# Fitting a nanobody to a helical patch on a fungal cell wall protein

A surface that mixes small, greasy and polar residues poses an awkward chemical problem: a binder has to cover the hydrocarbon without stranding polar groups away from water. The site on the cell wall galactomannoprotein of Conoideocrella luteorostrata was such a surface, with two largely helical stretches carrying leucines, a valine and glycines among amide side chains.

All structures and changes in binding described here were computed, and none was measured at the bench.

Target sequence: MKPTTITLLAVASLAQGLVVPRDQKTVTDVLTGVQTGIDNLDTAVKSCCSNLGGLLDASNKLIAAITGGTSTVSSSTPLTLIEAIKIIKPVQAVEAHAKTLVSDIKGQKAQIVQAGLCGVFAQQIETINGDSQQLVKTTVGKVPQIAQSVATKVAQGILDVLADAKDAFSAANCK

Starting nanobody: DVQLQASGGGSVQAGGSLRLSCVASQNISRFSLMGWYRQVPGSQRERVALIYKGGIDYAGSVEGRFTISRDNAKNSIYLQMNNLKPEDSAVYYCRADRSGTYWGQGTQVTVSS

A model of the two together, with the target as the first chain:
């Protein structure tokens, strides 16, 4: 069975004899991919719910960016303190784009209820929330130990945005 | 056009089991979502179970008792309903989404105490 492009990419990044990328660029590339996935999902949300296939596709691509990003960060070399500082702005950018996405999802709630999709949105939000917590944990683990509490605090904004989305689409709040 | 044929309803005693089937007229791999809803007279249809690329979603009242599955080779989805209760009595409708939402005719499930 031939490896797929996704399998080849994962194997190539771990191939013996290649320089393992240090670091900040690896993490910022992951964050950029997640931000792009957020923005693509936001575009699909604004057309909710006439193209459910496109919406689910965008959501699943964001999930794949997060889980693939977690694997990529897990296998990267630890960051120096200076490198960790340089990812703060990319993290804050992801948070800002996540806030926009969550605001736009909430703006579609009446249509989501009418289409009978509360459960689908709740499930996808729960998956994104859980996978994002793992990406945050993995990325903080690459930060020097002396700075890990600060790194956790910086990332908390993203997790708070996702918790807000989870609450908005709970069984009690989306029926 | 999409046609959905639901079957497998019937009468059972509380605690019993039934398996519903829904056969589509088209290749179900092309639907973004399929699932089951149910309706009692005088109420709106309520979600029971949905299956889609990315997950499975159950109503809280059926989670742990009902299992949705799909078989692409048979163009079918199924609902295995275990430990049935009288409040599960309803007409069960199959749903499929592609460019729009399509519904089956429904199959009656009746659970006696």
């Amino acid at each position: 069975m031939k490896p797929t492009t996704i399998t080849l990419l994962a194997v190539a990044s771990l191939a013996q004899g290649l320089v393992v990328p240090r670091d900040q660029k690896t993490v910022t590339d992951v964050l950029t991919g997640v931000q792009t996935g957020i923005d693509n999902l936001d575009t699909a949300v604004k057309s909710c719910c006439s193209n459910l296939g496109g919406l689910l596709d965008a959501s699943n691509k964001l999930i794949a960016a997060i889980t693939g990003g977690t694997s990529t960060v897990s296998s990267s070399t630890p960051l120096t303190l200076i490198e960790a500082i340089k990812i703060i702005k990319p993290v804050q950018a992801v948070e800002a784009h996540a806030k926009t996405l969550v605001s736009d999802i909430k703006g579609q709630k009446a249509q989501i209820v009418q289409a009978g999709l509360c459960g689908v949105f709740a499930q996808q939000i729960e998956t994104i929330n859980g996978d994002s917590q793992q990406l945050v944990k993995t990325t903080v683990g690459k930060v020097p130990q002396i700075a890990q509490s600060v790194a956790t605090k910086v990332a908390q904004g993203i997790l708070d945005v996702l918790a807000d989305a989870k609450d908005a689409f709970s069984a009690a709040n989306c029926k | 056009d999409v046609q959905l044929q639901a079957s497998g309803g019937g009468s059972v005693q509380a605690g019993g089991s039934l398996r519903l089937s829904c056969v589509a007229s088209q290749n179900i791999s092309r639907f973004s979502l399929m699932g089951w809803y149910r309706q009692v007279p005088g109420s709106q249809r309520e979600r029971v179970a949905l299956i889609y690329k990315g997950g499975i979603d159950y109503a809280g009242s059926v989670e742990g008792r009902f299992t949705i599955s799909r078989d692409n080779a048979k163009n079918s989805i199924y609902l295995q309903m275990n430990n049935l209760k009288p409040e599960d009595s309803a007409v069960y409708y199959c749903r499929a989404d592609r460019s729009g939402t399509y519904w089956g005719q429904g199959t009656q499930v009746t659970v006696s105490s």

Numbering is sequential along each chain, with no antibody scheme. Each candidate was built on the working design, the best one up to that point.

## 1. Tyr52 to Phe, Gly54 to Asn, Asp57 to Ile

Predicted affinity increased with these CDR2 substitutions, and all were kept. Phe52 still lay against target Val120 but exchanged Leu56 and Gln124 for Gln123. Where glycine had hardly reached the target, Asn54 met Gln123 and hydrogen-bonded to Gln124, while Ile57 stayed on target Gly119. The whole binder also shifted, bringing its Ser32 and Leu33 onto target Leu56 and trading hydrogen bonds from its Tyr37, Lys53 and Arg95 for one from Arg47. No single substitution could be credited.

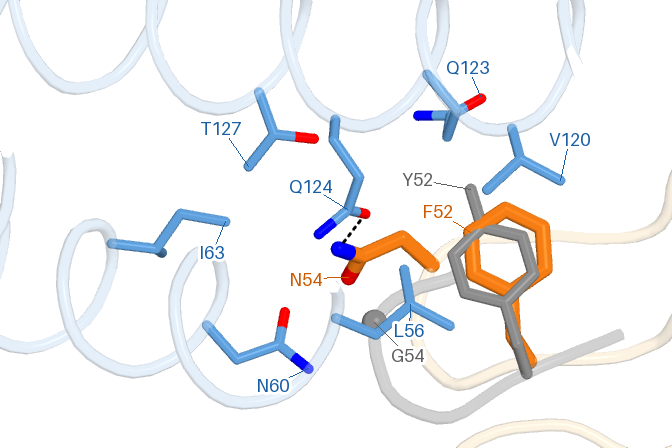
Tyr52 to Phe and Gly54 to Asn, with old side chains gray, new ones orange, and target residues including Val120, Gln123 and Gln124 blue. Only one of the repeated predictions is pictured each time, with dashes for its possible hydrogen bonds; the discussion ignores those that don't recur across predictions.

## 2. Asp97 to Leu, Arg98 to His, Ser99 to Gln

This CDR3 rewrite was predicted to be very harmful. The original residues had only brushed the target from Asn51 to Gly54, and the candidate had no reliable pose, so contacts left the loss unexplained.

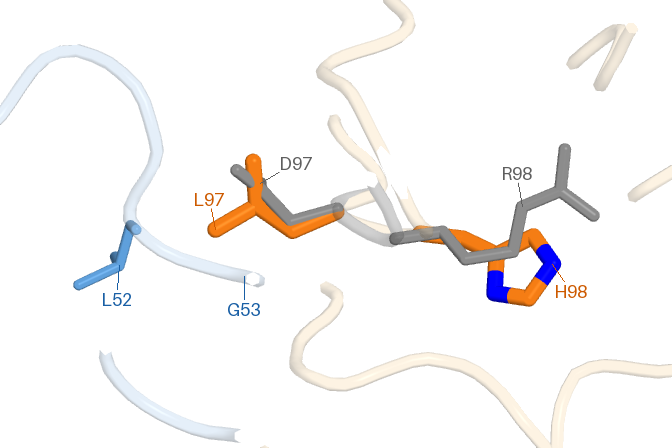
Asp97 to Leu and Arg98 to His, overlaid on the earlier pose beside target Leu52 and Gly53.

## 3. Ser32 to Asp, Phe52 to Gly, Asp97 to Tyr

With one substitution in each CDR, predicted affinity decreased sharply, and the binder could not be placed with confidence. Glycine removed the ring that had covered target Val120 and Gln123, and Asp32 may have been repelled by target Asp57.

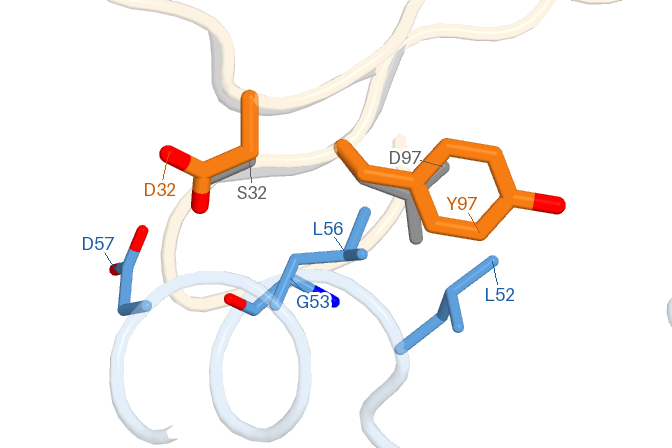
Asp97 to Tyr and Ser32 to Asp, overlaid on the earlier pose near target Leu52, Leu56 and Asp57.

## 4. Leu33 to Ile

This CDR1 substitution alone caused a large decrease in predicted affinity. Leu33 had rested against target Leu52 and Leu56, whereas its isomer gave no dependable pose. Isoleucine is similarly greasy but branches closer to the backbone, which suggested that shape mattered here.

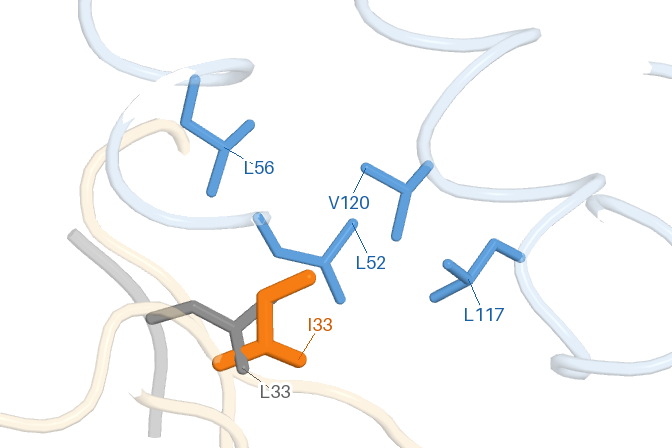
Leu33 to Ile beside target Leu52, Leu56, Leu117 and Val120.

## 5. Leu50 to Met, Phe52 to Tyr, Asn54 to Glu

Together, these CDR2 substitutions were predicted to be strongly harmful, and no trustworthy pose emerged. Glu54 put a charge where a neutral amide had bonded to target Gln124, a possible cost that could not be separated from the changes near target Val120.

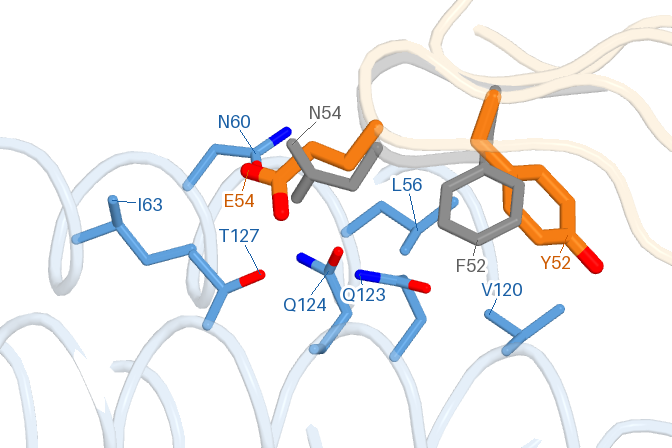
Phe52 to Tyr and Asn54 to Glu, overlaid on the earlier pose near target Val120, Gln123 and Gln124.

## 6. Ser32 to Thr, Arg98 to Thr, Ser99 to His

These CDR1 and CDR3 substitutions left predicted affinity about the same and were not adopted. Thr32 kept target Leu56, reached Asp57 and hydrogen-bonded to the Gly53 backbone. Thr98 formed a backbone hydrogen bond with target Gly54, while His99 remained peripheral. The new bonds may only have repaid the cost of displacing water.

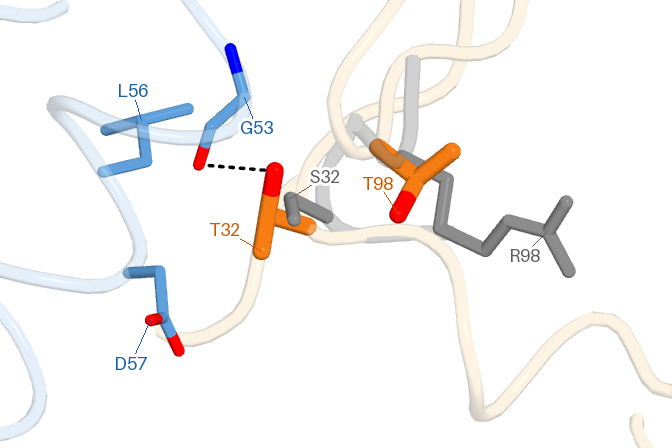
Ser32 to Thr and Arg98 to Thr with target Gly53, Leu56 and Asp57.

## 7. Arg98 to Ser

Shortening this CDR3 side chain was predicted to be helpful, and Ser98 joined the working design. Both residues merely grazed target Asn51, Gly53 and Gly54, so contacts did not explain the gain. Perhaps a long, charged side chain was a burden at this edge.

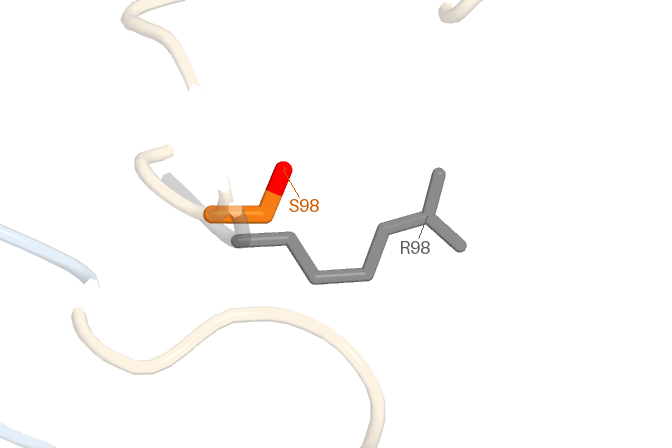
Arg98 to Ser, with no target residue close enough to draw.

## 8. Ile56 to Arg

Predicted affinity decreased with this CDR2 substitution. Neither residue held a steady contact with the target, so any cause was probably indirect, such as altered loop conformation or charge.

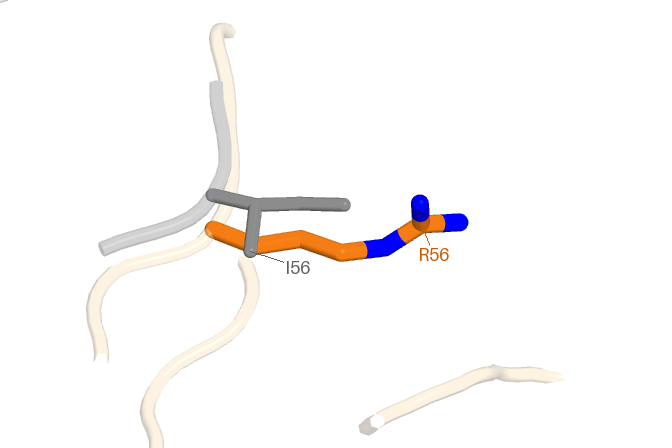
Ile56 to Arg, with no target residue near enough to show.

## 9. Leu33 to Lys, Ser99 to Ile

This CDR1 and CDR3 pair was predicted to be severely harmful and yielded no credible pose. Burying a lysine charge against target Leu52 and Leu56 seemed the likelier cause, since Ser99 had scarcely met target Asn51, but neither substitution was tried alone.

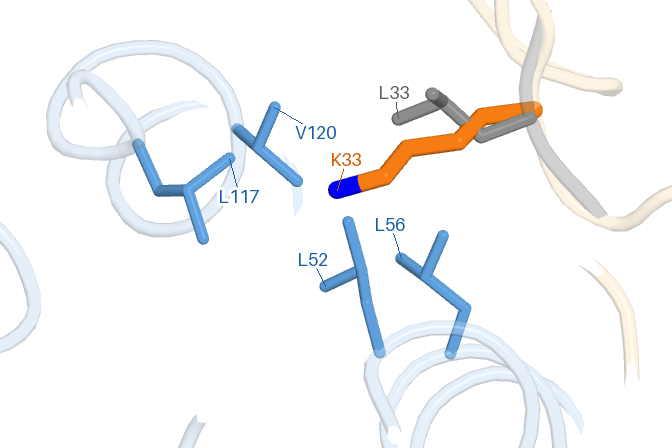
Leu33 to Lys, overlaid on the earlier pose beside target Leu52, Leu56 and Val120.

## 10. Asn54 to Leu

Leucine at this CDR2 position increased predicted affinity and was carried forward. In the working design, Asn54 had hydrogen-bonded to target Asn60, Gln123 and Gln124. Leu54 gave up those bonds and lay against Gln124 and Thr127. Polar residues also have carbon surfaces, and covering them was apparently worth more than the lost bonds.

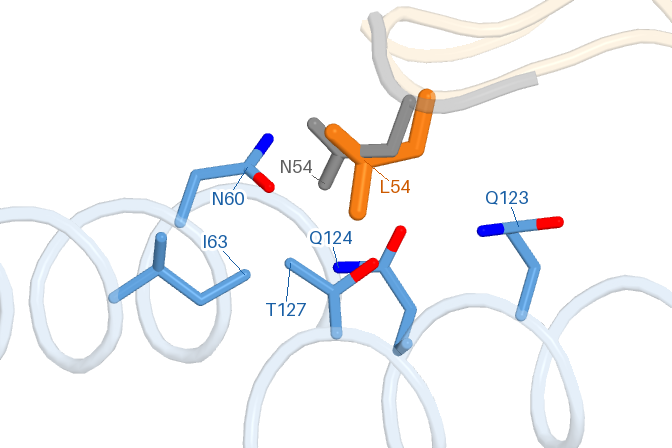
Asn54 to Leu among target Asn60, Ile63, Gln124 and Thr127.

## 11. Ser32 to Pro, Ile57 to Asp

The pair was predicted to be helpful, and both were retained. In CDR1, Pro32 lost serine's hydrogen bonds to target Gly53 and Asp57 but stayed against Gly53 and Leu56. In CDR2, the restored binder Asp57 sat on target Gly119 as isoleucine had, and neighbouring Ile56 gained a backbone hydrogen bond to target Gln123. Proline may have stiffened its loop, though either substitution could have supplied the gain.

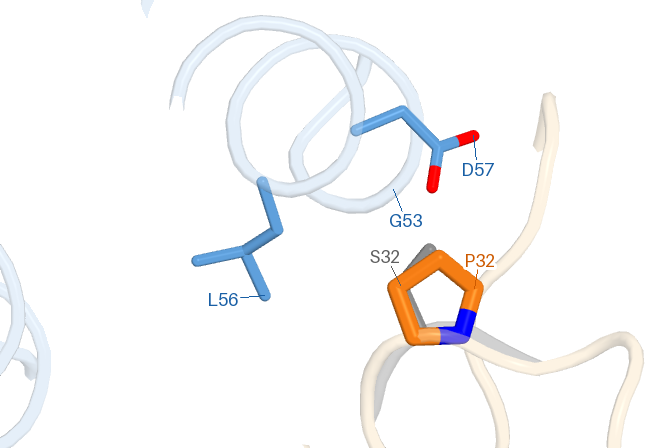
Ser32 to Pro beside target Gly53, Leu56 and Asp57.

## 12. Asp57 to Ser

Predicted affinity decreased steeply with serine at this CDR2 position. It only skimmed target Gly119 and Val120, and the bond from binder Ile56 to target Gln123 disappeared. Because both aspartate and isoleucine had reached Gly119, insufficient size was a plausible explanation.

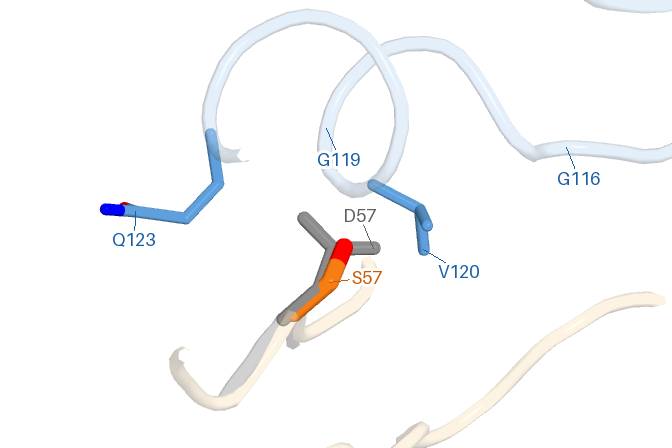
Binder Asp57 to Ser near target Gly119, Val120 and Gln123.

## 13. Leu33 to Pro, Leu54 to Gly, Ile56 to Met

A large decrease in predicted affinity followed these CDR1 and CDR2 substitutions, and the pose became uncertain. Leu33 had covered target Leu52, Leu56 and Val120, while Leu54 had covered Ile63, Gln124 and Thr127. Losing both probably stripped away much of the nonpolar contact.

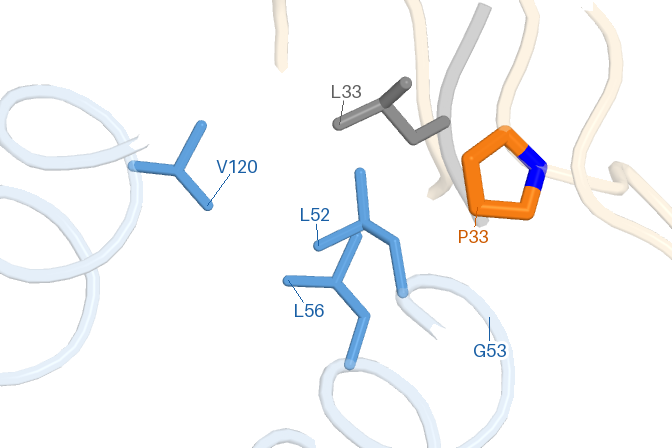
Leu33 to Pro with target Leu52, Leu56 and Val120.

## 14. Gly55 to Leu, Arg95 to Gln

These CDR2 and CDR3 substitutions were predicted to be highly harmful, leaving no convincing pose. The old residues' faint contacts, with target Gln123 and Leu52 respectively, did not account for this. Glycine may have allowed a turn that leucine strained.

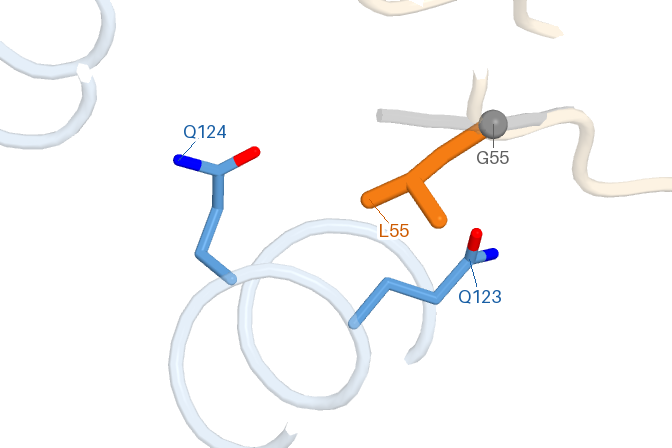
Gly55 to Leu, overlaid on the earlier pose beside target Gln123 and Gln124.

## 15. Phe52 to Tyr

Adding a hydroxyl to this CDR2 ring was predicted to be harmless but brought no gain, so phenylalanine stayed. Tyrosine covered the same target Val120 and Gln123, although binder Ile56 lost its backbone bond. This hinted that candidate 5 had suffered mainly from its other substitutions.

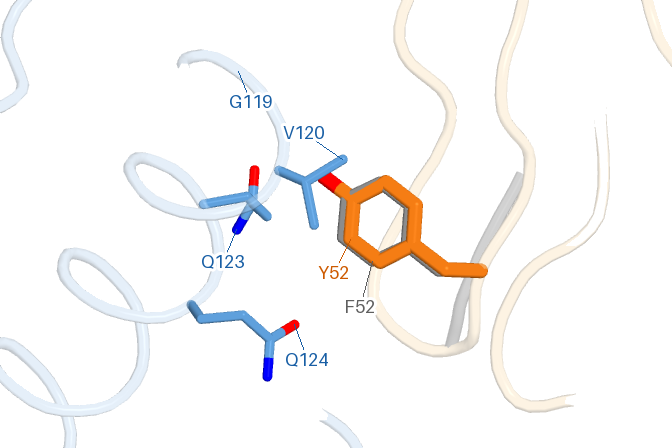
Phe52 to Tyr beside target Val120, Gln123 and Gln124.

## 16. Asp97 to Gln

This CDR3 substitution greatly decreased predicted affinity. Asp97 had by then settled against target Leu52, whereas glutamine made only glancing contact from Ser50 to Gly53. Binder Leu33 also lost target Val120, suggesting that aspartate's length or charge helped seat the adjacent loop.

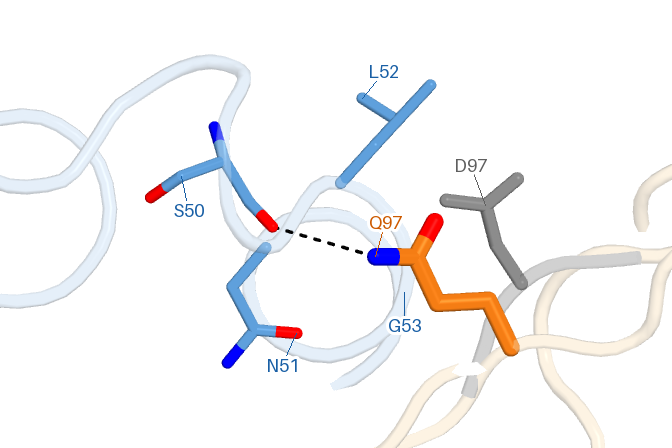
Asp97 to Gln near target Ser50, Asn51, Leu52 and Gly53.

## 17. Leu33 to Ser, Phe52 to Leu, Asp57 to Arg

This CDR1 and CDR2 combination was predicted to be very harmful, with no reliable placement of the binder. It shrank both side chains that had covered target Val120, and arginine may have been too bulky opposite Gly119.

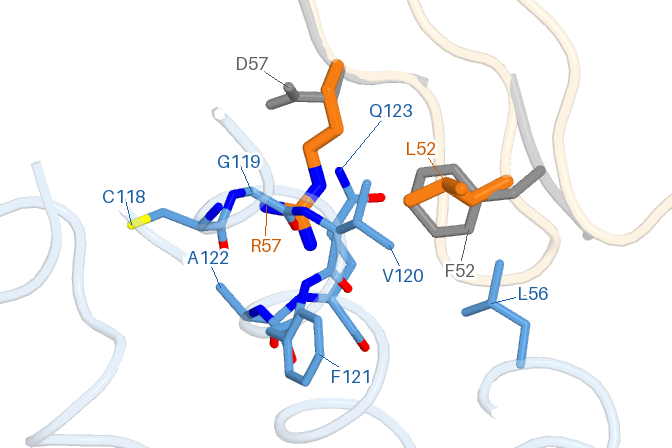
Asp57 to Arg and Phe52 to Leu, overlaid on the earlier pose near target Gly119, Val120 and Gln123.

## 18. Leu33 to Ser, Leu50 to Ile, Arg95 to Lys

Predicted affinity decreased heavily with these substitutions across the CDRs, and the binder adopted a different pose. Ser33 hydrogen-bonded to target Asn60 instead of covering Leu52, Leu56 and Val120, while Ile50 and Lys95 touched the target only lightly. The polar contact seemed a poor replacement for leucine's fit, though its effect was not isolated.

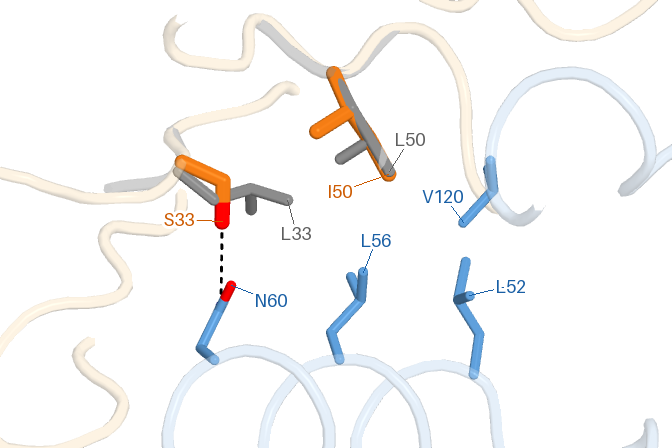
Leu33 to Ser and Leu50 to Ile near target Leu52, Leu56, Asn60 and Val120, with the old binder overlaid on the new pose.

## What the predictions favored

Candidate 11 was the best design, with predicted affinity far above the start and a confidently modelled interface. It carried Ser32 to Pro, Tyr52 to Phe, Gly54 to Leu and Arg98 to Ser.

Final nanobody: DVQLQASGGGSVQAGGSLRLSCVASQNISRFPLMGWYRQVPGSQRERVALIFKLGIDYAGSVEGRFTISRDNAKNSIYLQMNNLKPEDSAVYYCRADSSGTYWGQGTQVTVSS

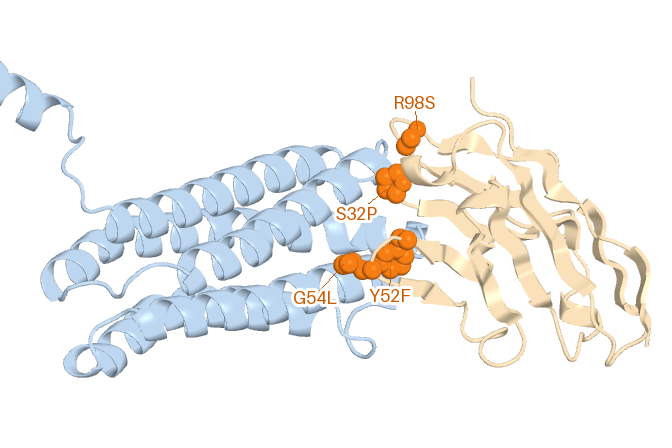
The final complex, with the target pale blue, the binder pale orange and side chains that differ from the start as orange spheres.

The predictions favored well-shaped nonpolar side chains at the centre: binder Leu33 on target Leu52, Leu56 and Val120, an aromatic ring at binder position 52 on Val120 and Gln123, and binder Leu54 on Ile63, Gln124 and Thr127.

Around that centre, they favored binder Asp97 against target Leu52, a residue at binder position 57 large enough to reach Gly119, and serine over arginine at 98. Binder Pro32 suited target Gly53 and Leu56, although its benefit was never isolated. Hydrogen bonds from framework Arg47 to target Gly116, and from the binder backbone at Ile56 and Ser98 to target Gln123 and Gly53, completed the interface.

The clearest things to avoid were isoleucine at binder position 33, serine at 57, glutamine at 97 and, less severely, arginine at 56. Every candidate that replaced Leu33 fared far worse, and extra hydrogen bonds were no guarantee of higher predicted affinity.